# Questions at the surface of a TetR family regulator

Target, a TetR family transcriptional regulator from Bacteroidota (possibly one domain of it): MKDEYFKKGRVRQKQETREKILSSTQELMNSGEKFTLEDVAEKAGVSRATIYRYYSNIDILSAEAGIDINTKSPKTIYENLQGLEIKDKLLGVQEYYNNLALDNENAFRNYLSIVLTSDAKYNKRGARRSKTLKMVLEEANLTKSEITNLQNLFTVLMGIEPLIVTKDVCGLNNEQSKKLLKWGMELLLKGISIDKSE

Starting nanobody, numbered sequentially along the chain: QVQLQESGGGLVQPGGSLRLSCAASGSTSGILLMGWYRQVPGKERELVATITDTGFPNFADSARGRFTISRGNAKNTVYLQMNNLKPEDTAVYYCWSFSVSPSAYSTWGQGTQVTVSS

Predicted structure:
Amino acid sequence: MKDEYFKKGRVRQKQETREKILSSTQELMNSGEKFTLEDVAEKAGVSRATIYRYYSNIDILSAEAGIDINTKSPKTIYENLQGLEIKDKLLGVQEYYNNLALDNENAFRNYLSIVLTSDAKYNKRGARRSKTLKMVLEEANLTKSEITNLQNLFTVLMGIEPLIVTKDVCGLNNEQSKKLLKWGMELLLKGISIDKSE
Amino acid sequence: QVQLQESGGGLVQPGGSLRLSCAASGSTSGILLMGWYRQVPGKERELVATITDTGFPNFADSARGRFTISRGNAKNTVYLQMNNLKPEDTAVYYCWSFSVSPSAYSTWGQGTQVTVSS
């Protein structure tokens, strides 16, 4: 009994320490400056020995920290849009993820650079966007195939990937980029029929 | 915080037209949608129309074809043009806005009366 209680306490403390390390890493990734595992340890308030016990190098830590950069769950995002028409919910999803990407742009750019040049197991980006879009599209009178196609197509119009294109290739600033992507989504929504399931 | 001010309500005969205006002030940069709801006494507020900050409109079935919604470009103002008004359009019309980031929330105006009566 007492040993089991202390074991549960250690597991909880280990998870809380890991969350501090990940959160501190996300902040440093967003600063735009290079940083080390030692910089993360200092920011997280953990020892050098502690940080190396959790992560062997900065790229592994950065890839893991980038999975959930300040992101609300798909369920929370979906619930916050209740009461809107389906087309407006889809625009709300886009607005959320584009604001999230711009507010954390350096961190998302750092994350993307790591995962694009690492092995394939780190290439599971975009799952939150996809899942959130699916929850909204399932309200509509659409087939599973249509939901999948629209889910994939709308994912192209949100997040860090299209913002890199609009900013770096097209030369747009943040506000111009957001408006262009929103306009593109609106054009797509004009071209399709989305009605509530009965 | 967003604040909304409506104007343009009044009395009109059936078949007539009215134009409602709503101006947003305060923390307007986070607004995704502006629009109009209406309420008949004893009933819930119902959607009339919405428009995004880039001009994409959406209409309730009862408004489609008779009403248009537009934005004033520089002033965070929306307009509801109501044509071919019918007695069933009689209601209090509320300006409404919806912000998504950093938090999702709605803001309501105080309402303007529209009365369609001969």
């Amino acid at each position: 009994m007492k040993d089991e209680y202390f074991k549960k306490g250690r597991v909880r403390q280990k998870q809380e320490t890991r969350e501090k390390i990940l959160s501190s890493t996300q902040e440093l990734m967003n600063s735009g400056e290079k940083f080390t595992l030692e910089d993360v340890a200092e920011k997280a308030g953990v020892s050098r020995a502690t940080i190396y016990r959790y992560y062997s190098n900065i790229d592994i830590l950065s890839a893991e920290a980038g999975i959930d950069i300040n992101t609300k769950s798909p369920k929370t995002i979906y619930e916050n849009l209740q009461g809107l028409e389906i087309k407006d919910k889809l625009l709300g999803v886009q607005e959320y993820y584009n604001n999230l990407a711009l507010d954390n742009e350096n961190a998302f750019r750092n994350y993307l650079s790591i995962v694009l040049t690492s092995d394939a197991k780190y290439n599971k980006r975009g799952a939150r966007r996809s899942k959130t879009l699916k929850m909204v599209l399932e309200e509509a009178n659409l087939t599973k195939s249509e939901i999948t196609n629209l889910q994939n197509l709308f994912t192209v119009l949100m997040g860090i990937e299209p913002l890199i294109v609009t900013k770096d290739v097209c030369g747009l600033n943040n506000e111009q980029s957001k408006k262009l992507l929103k306009w593109g989504m609106e054009l797509l929504l004009k071209g399709i029929s989305i009605d509530k399931s009965e | 915080q967003v604040q909304l001010q409506e104007s343009g309500g009044g009395l009109v005969q059936p078949g007539g037209s009215l134009r409602l205006s709503c101006a947003a002030s305060g923390s307007t940069s986070g607004i995704l949608l502006m629009g109009w709801y209406r309420q008949v006494p004893g009933k819930e507020r119902e959607l009339v129309a919405t428009i995004t900050d880039t001009g994409f409109p959406n209409f309730a079935d009862s408004a489609r074809g008779r009403f248009t919604i537009s934005r004033g470009n520089a002033k965070n103002t929306v307009y509801l043009q109501m044509n071919n008004l019918k007695p069933e359009d009689t209601a209090v019309y509320y300006c409404w806005s919806f912000s998504v980031s950093p938090s999702a929330y709605s803001t309501w105006g105080q309402g303007t009366q529209v009365t369609v009566s001969s």

Structures and outcomes alike are computed, not measured: a model predicts each interface, and the binding changes come from scoring those predictions.

## CDR3 and CDR2: positions 98 and 54

What happens when F98→W, in CDR3 of the nanobody, trades one aromatic side chain for a larger one?

Result: This mutant is predicted to impair binding severely, so the starting nanobody remains the working design. There, F98 rests against the target's L81 and L84, two greasy leucines. With W98 the model cannot settle on a trustworthy placement, so no new contacts can be read. A likely reason is size: the larger ring system may not fit where phenylalanine does.

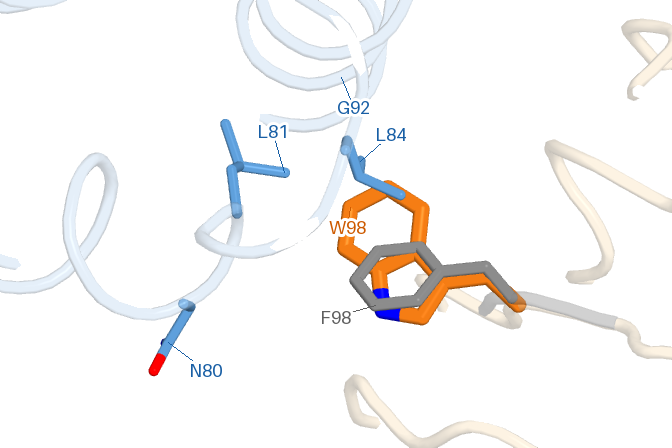
F98→W near the target's N80, L81 and L84, with the old side chain gray, the new one orange and the target blue, the mutant laid onto the earlier design's pose. Dashes in these pictures mark polar contacts in a single prediction; a bond that most other predictions lack is treated as absent in the text.

In CDR2, what does T54→R do, replacing a small, neutral, polar side chain with a long, positively charged one?

Result: A large predicted loss, and the replacement is not kept. In the working design, T54 touches the target's K179 and K182 and hydrogen-bonds to E186. The model offers no dependable interface for R54. Although E186 is negative and could attract arginine, the two lysines are positive, so crowding and repulsion beside them may outweigh that attraction.

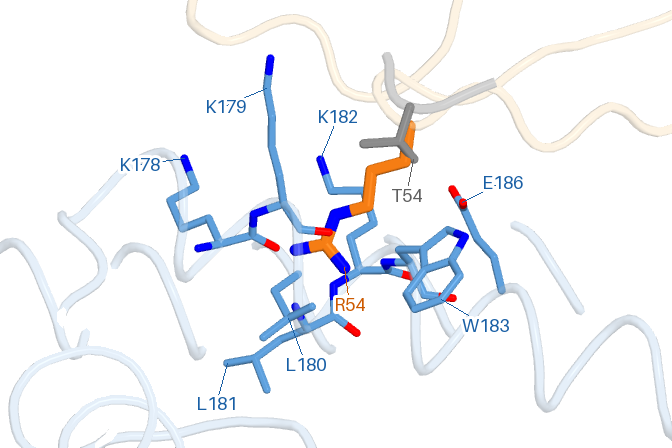
T54→R near the target's K179, K182 and E186, with the mutant laid onto the earlier design's pose.

## CDR1 and CDR2: positions 33 and 54

Can position 33 in CDR1 take a polar side chain, as in L33→N?

Result: Binding is predicted to become much weaker, and L33 stays in the working design. That leucine packs against the target's L84 and D88. Once asparagine takes its place, the predicted arrangement is too uncertain to interpret. The probable cost is greasy contact with L84, which a polar amide replaces poorly.

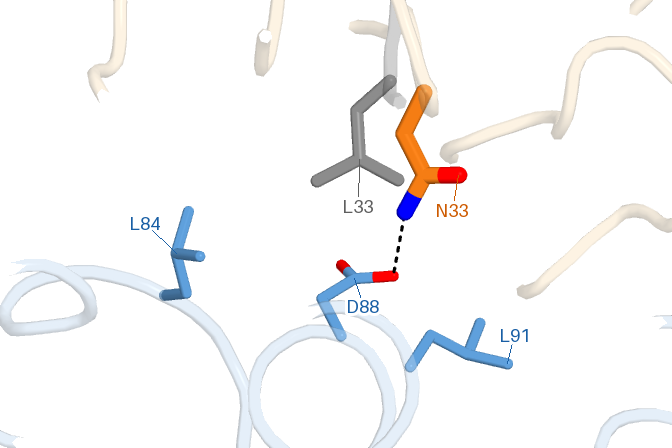
L33→N near the target's L84, D88 and L91.

Back in CDR2, what if T54 becomes negatively charged instead, through T54→D?

Result: This replacement also brings a large predicted loss, and the working design does not change. T54 has the same neighbors as before: K179 and K182 alongside, and a hydrogen bond to E186. For D54 the model finds no placement it can stand behind. Aspartate is close to threonine in size, so bulk is an unlikely culprit; repulsion between its negative charge and E186 is a plausible one, even with lysines nearby.

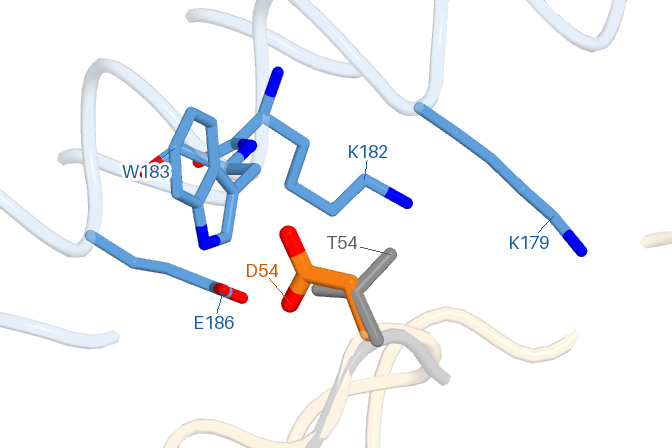
T54→D near the target's K179, K182 and E186, with the mutant laid onto the earlier design's pose.

And how does CDR1 respond to a negative charge of its own, in L33→E?

Result: The mutant is predicted to bind far less well, so leucine is retained. L33 lies against L84 and D88 of the target, and the contacts of E33 cannot be given with any confidence. Glutamate would bring a negative charge toward D88, which is also negative, and that repulsion probably contributes to the loss.

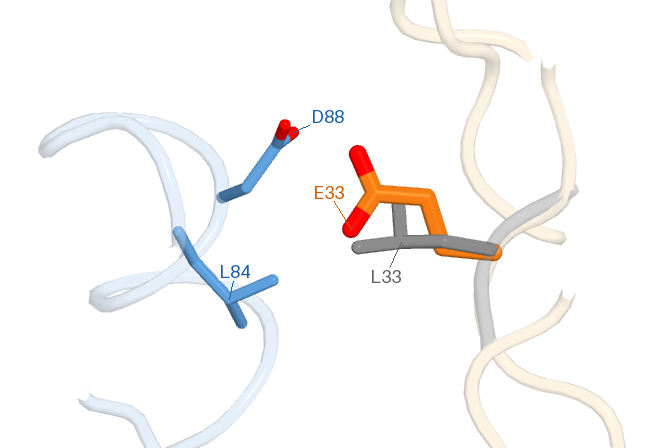
L33→E near the target's L84 and D88, with the mutant laid onto the earlier design's pose.

## CDR3 and CDR1: positions 100 and 33

What does V100→Y do in CDR3, exchanging a compact greasy side chain for a large aromatic one with a hydroxyl group?

Result: A large predicted gain, and Y100 enters the working design. The original V100 packs on the target's E95 and Y96. Y100 keeps its contact with Y96 and adds I77, N80 and L81, while E95 drops off its list. Its side chain also hydrogen-bonds to N80 and to the backbone of I77, and the nanobody's own backbone at this position hydrogen-bonds to N99. Tyrosine probably suits this mixed surface because its ring can cover greasy residues while its hydroxyl meets polar groups, which valine's side chain cannot do.

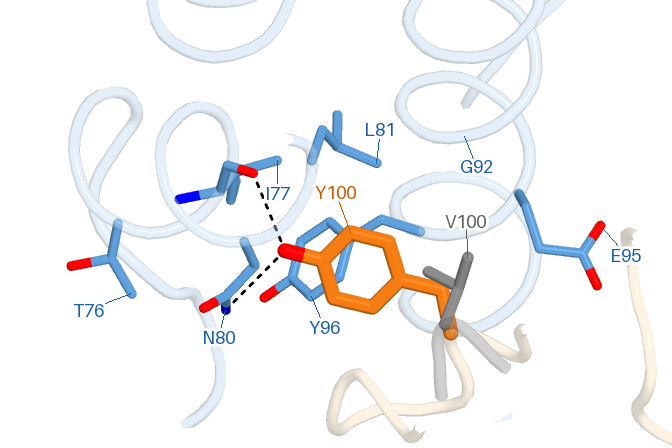
V100→Y near the target's I77, N80, L81 and Y96.

With Y100 in place, can position 33 be trimmed to a very small side chain, L33→A?

Result: Binding is predicted to fall sharply, and the working design keeps L33 alongside Y100. The leucine still packs on the target's L84 and D88, whereas A33 yields no interface the model trusts. Alanine is greasy but short, so the likeliest shortfall is lost contact area.

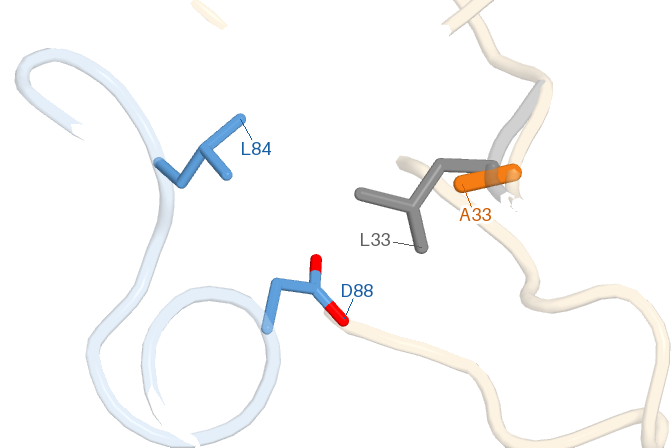
L33→A near the target's L84 and D88, with the mutant laid onto the earlier design's pose.

Then what of L33→I, which preserves both the greasiness and the approximate size of leucine?

Result: Even this mild-looking replacement is predicted to impair binding greatly, and it is set aside. Leucine's partners are L84 and D88; those of isoleucine cannot be assigned reliably. The contacts do not explain why so similar a side chain fares so badly. Isoleucine is branched differently, so shape may matter, but that is only a tentative reading.

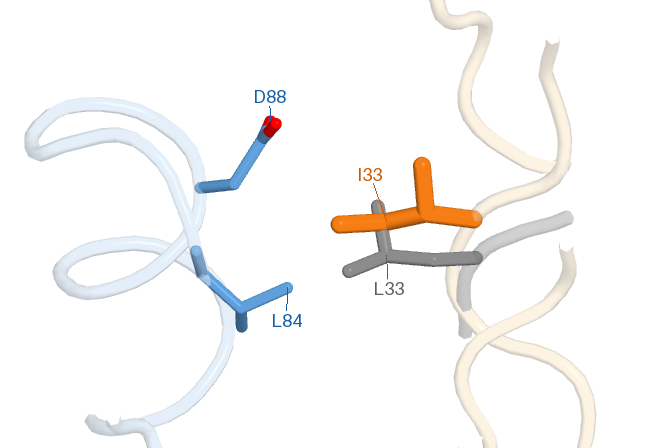
L33→I near the target's L84 and D88.

## CDR2: positions 56 and 54

At F56 in CDR2, what does adding a single hydroxyl group do, as in F56→Y?

Result: The predicted loss is large, and phenylalanine remains. In the working design F56 packs on the target's L91, E186, L189 and K190, a neighborhood of both greasy and charged residues. No confident set of contacts emerges for Y56. The extra polar group may sit poorly against the leucines, though the contacts alone do not account for so large an effect.

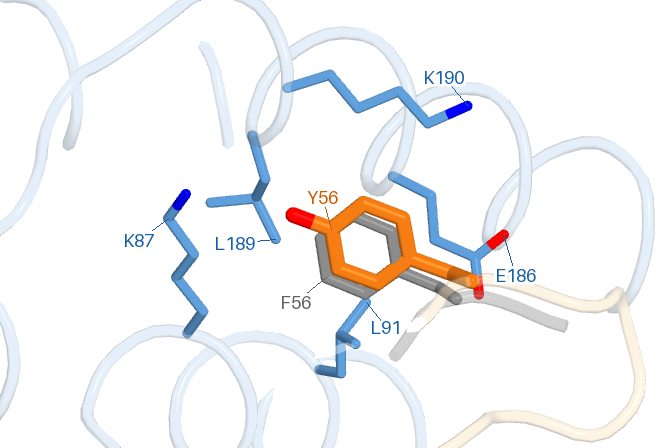
F56→Y near the target's K87, L91, E186, L189 and K190.

Does T54→K, a long and positively charged replacement, work now that Y100 is present?

Result: No; the mutant is predicted to be much worse than the working design, which keeps T54. In this version of the interface, the threonine's listed contact is its hydrogen bond to E186. Lysine carries the charge opposite to glutamate's, yet the model cannot place K54 with confidence. Its length may be the difficulty, since threonine makes its contact from a much smaller side chain.

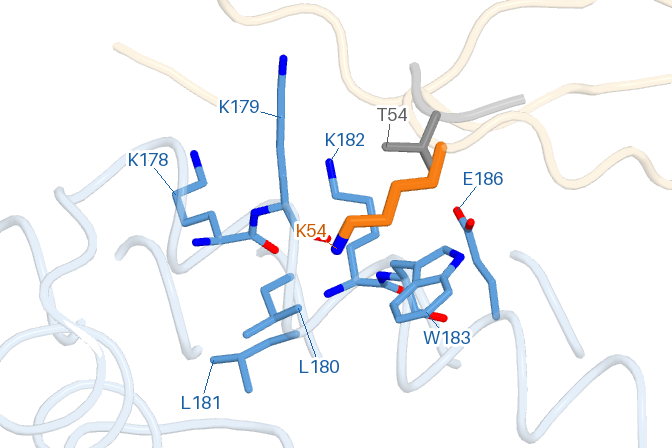
T54→K near the target's K179, K182 and E186, with the mutant laid onto the earlier design's pose.

## CDR3: positions 104, 103 and 98

Would a longer, flexible, greasy side chain at position 104 of CDR3, A104→M, reach more of the target?

Result: The prediction is a steep loss, so A104 is retained. That alanine packs on the target's N80, and the model commits to no contacts for M104. The likely problem is bulk, as methionine needs considerably more room than alanine beside a residue that is itself polar.

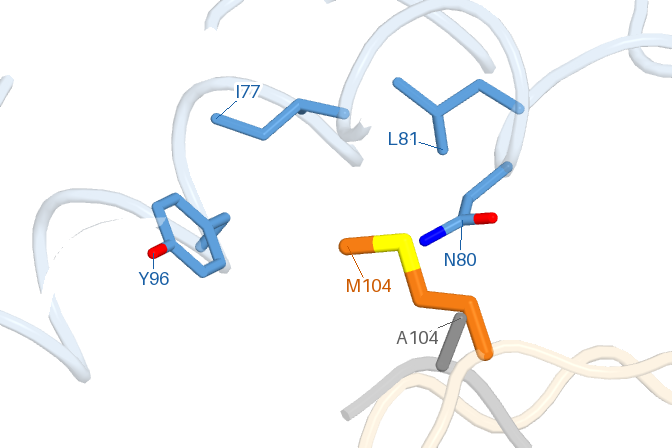
A104→M near the target's I77, N80, L81 and Y96.

One position earlier, what changes when S103→A removes a hydroxyl group?

Result: This mutant, too, is predicted to bind far more weakly, and serine stays. S103 makes only marginal contact with the target's K72, and A103 gives no reliable pose to compare. So slight a contact does not explain so large a loss, and the cause is left open.

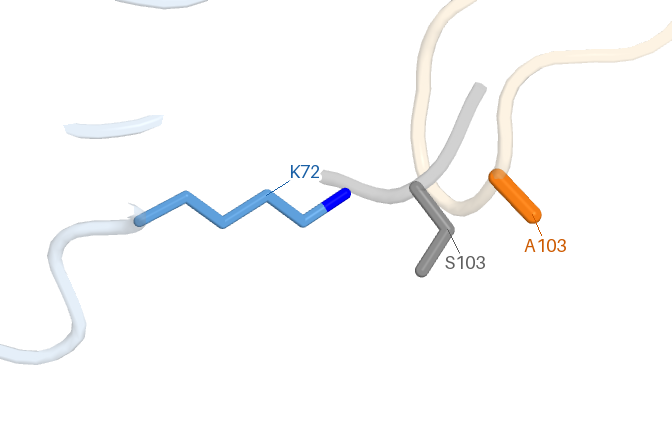
S103→A near the target's K72.

What if F98 gives up its aromatic ring for a flexible greasy chain, in F98→M?

Result: A large predicted loss follows, and F98 remains in the working design. The phenylalanine packs on the target's L81 and L84, but the contacts of M98 are too uncertain to describe. Methionine is greasy as well, so greasiness alone seems insufficient here; the flat, rigid ring may be what suits the two leucines.

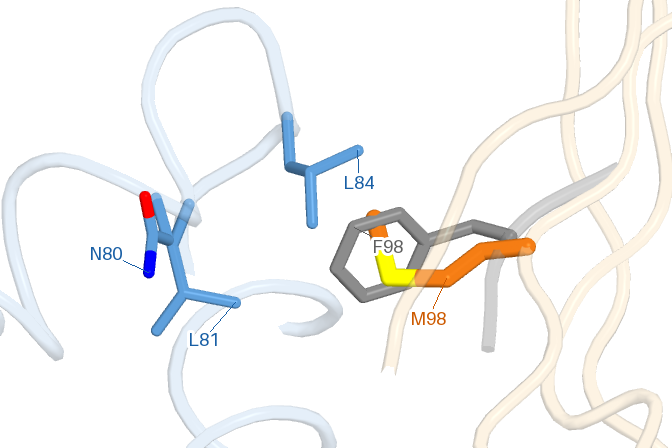
F98→M near the target's N80, L81 and L84, with the mutant laid onto the earlier design's pose.

## CDR1: position 33

Does L33→N behave differently in the working design that carries Y100?

Result: It does not: the mutant is again predicted to impair binding heavily, and L33 stays. As in the starting nanobody, leucine packs on the target's L84 and D88, and asparagine leaves the model without a confident interface. The polar side chain is still a probable mismatch for L84, and the Y100 contacts do not make up for it.

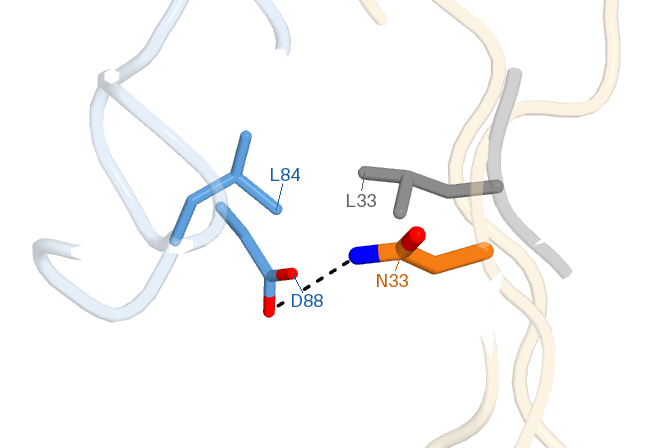
L33→N near the target's L84 and D88, in the design carrying Y100.

And L33→F, which puts a larger, aromatic side chain at the same position?

Result: A clear predicted gain, smaller than the one from V100→Y, and F33 joins the working design. Leucine's contacts with L84 and D88 are kept, and F33 adds the target's L91. There is a price elsewhere: L47 no longer packs on E85, and F98 no longer packs on L84. The broader greasy ring, reaching a second leucine, plausibly more than repays those losses.

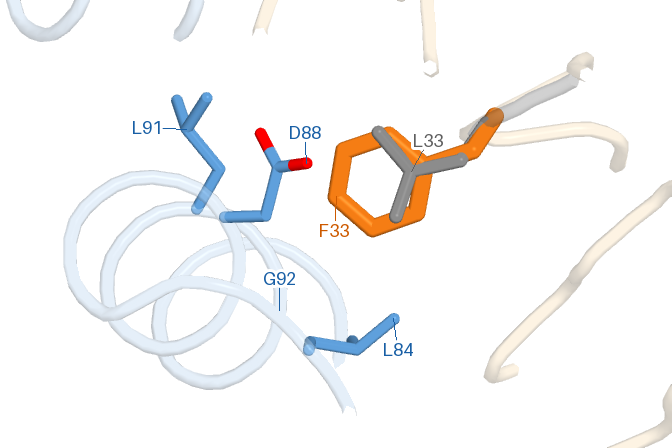
L33→F near the target's L84, D88 and L91.

The best design overall therefore carries two replacements, V100→Y and L33→F. It is predicted to bind far better than the starting nanobody, although the model is only moderately confident in its interface.

Final nanobody: QVQLQESGGGLVQPGGSLRLSCAASGSTSGILFMGWYRQVPGKERELVATITDTGFPNFADSARGRFTISRGNAKNTVYLQMNNLKPEDTAVYYCWSFSYSPSAYSTWGQGTQVTVSS

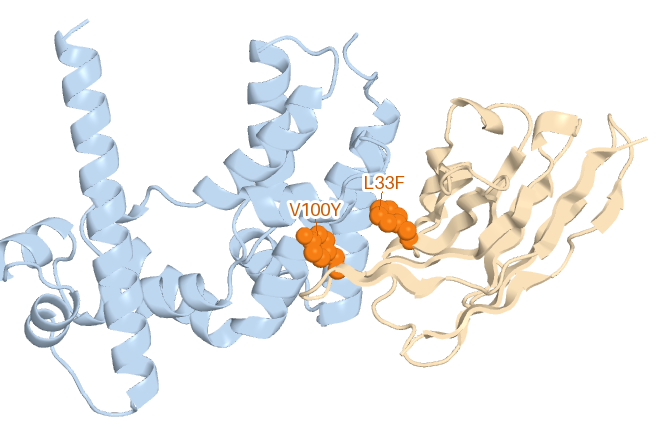
The whole final complex, with the target pale blue, the nanobody pale orange, and the side chains that differ from the start shown as orange spheres.

## What this target wants from a binder

The predictions favor an aromatic side chain with a hydroxyl at position 100, where Y100 meets I77, N80, L81 and Y96. At position 33 they favor phenylalanine over leucine, against L84, D88 and L91. Polar, negatively charged and very small side chains all do badly there, and so does isoleucine, so being greasy is not enough.

Position 98 favors phenylalanine beside L81; neither a larger ring nor a flexible chain replaces it. Position 56 likewise favors phenylalanine, packed among K87, L91, E186, L189 and K190, though only tyrosine was tried instead. At position 54 the predictions favor a small, neutral side chain that can hydrogen-bond to E186, and disfavor charge of either sign. Alanine at 104 and serine at 103 are also best left alone, the latter for reasons the contacts do not reveal.

Other predicted contacts were never tested by replacement, among them the salt bridge from D53 to K182 and the hydrogen bonds from T50 to D88 and from T52 to E186. Keeping them is a cautious choice, not a demonstrated need.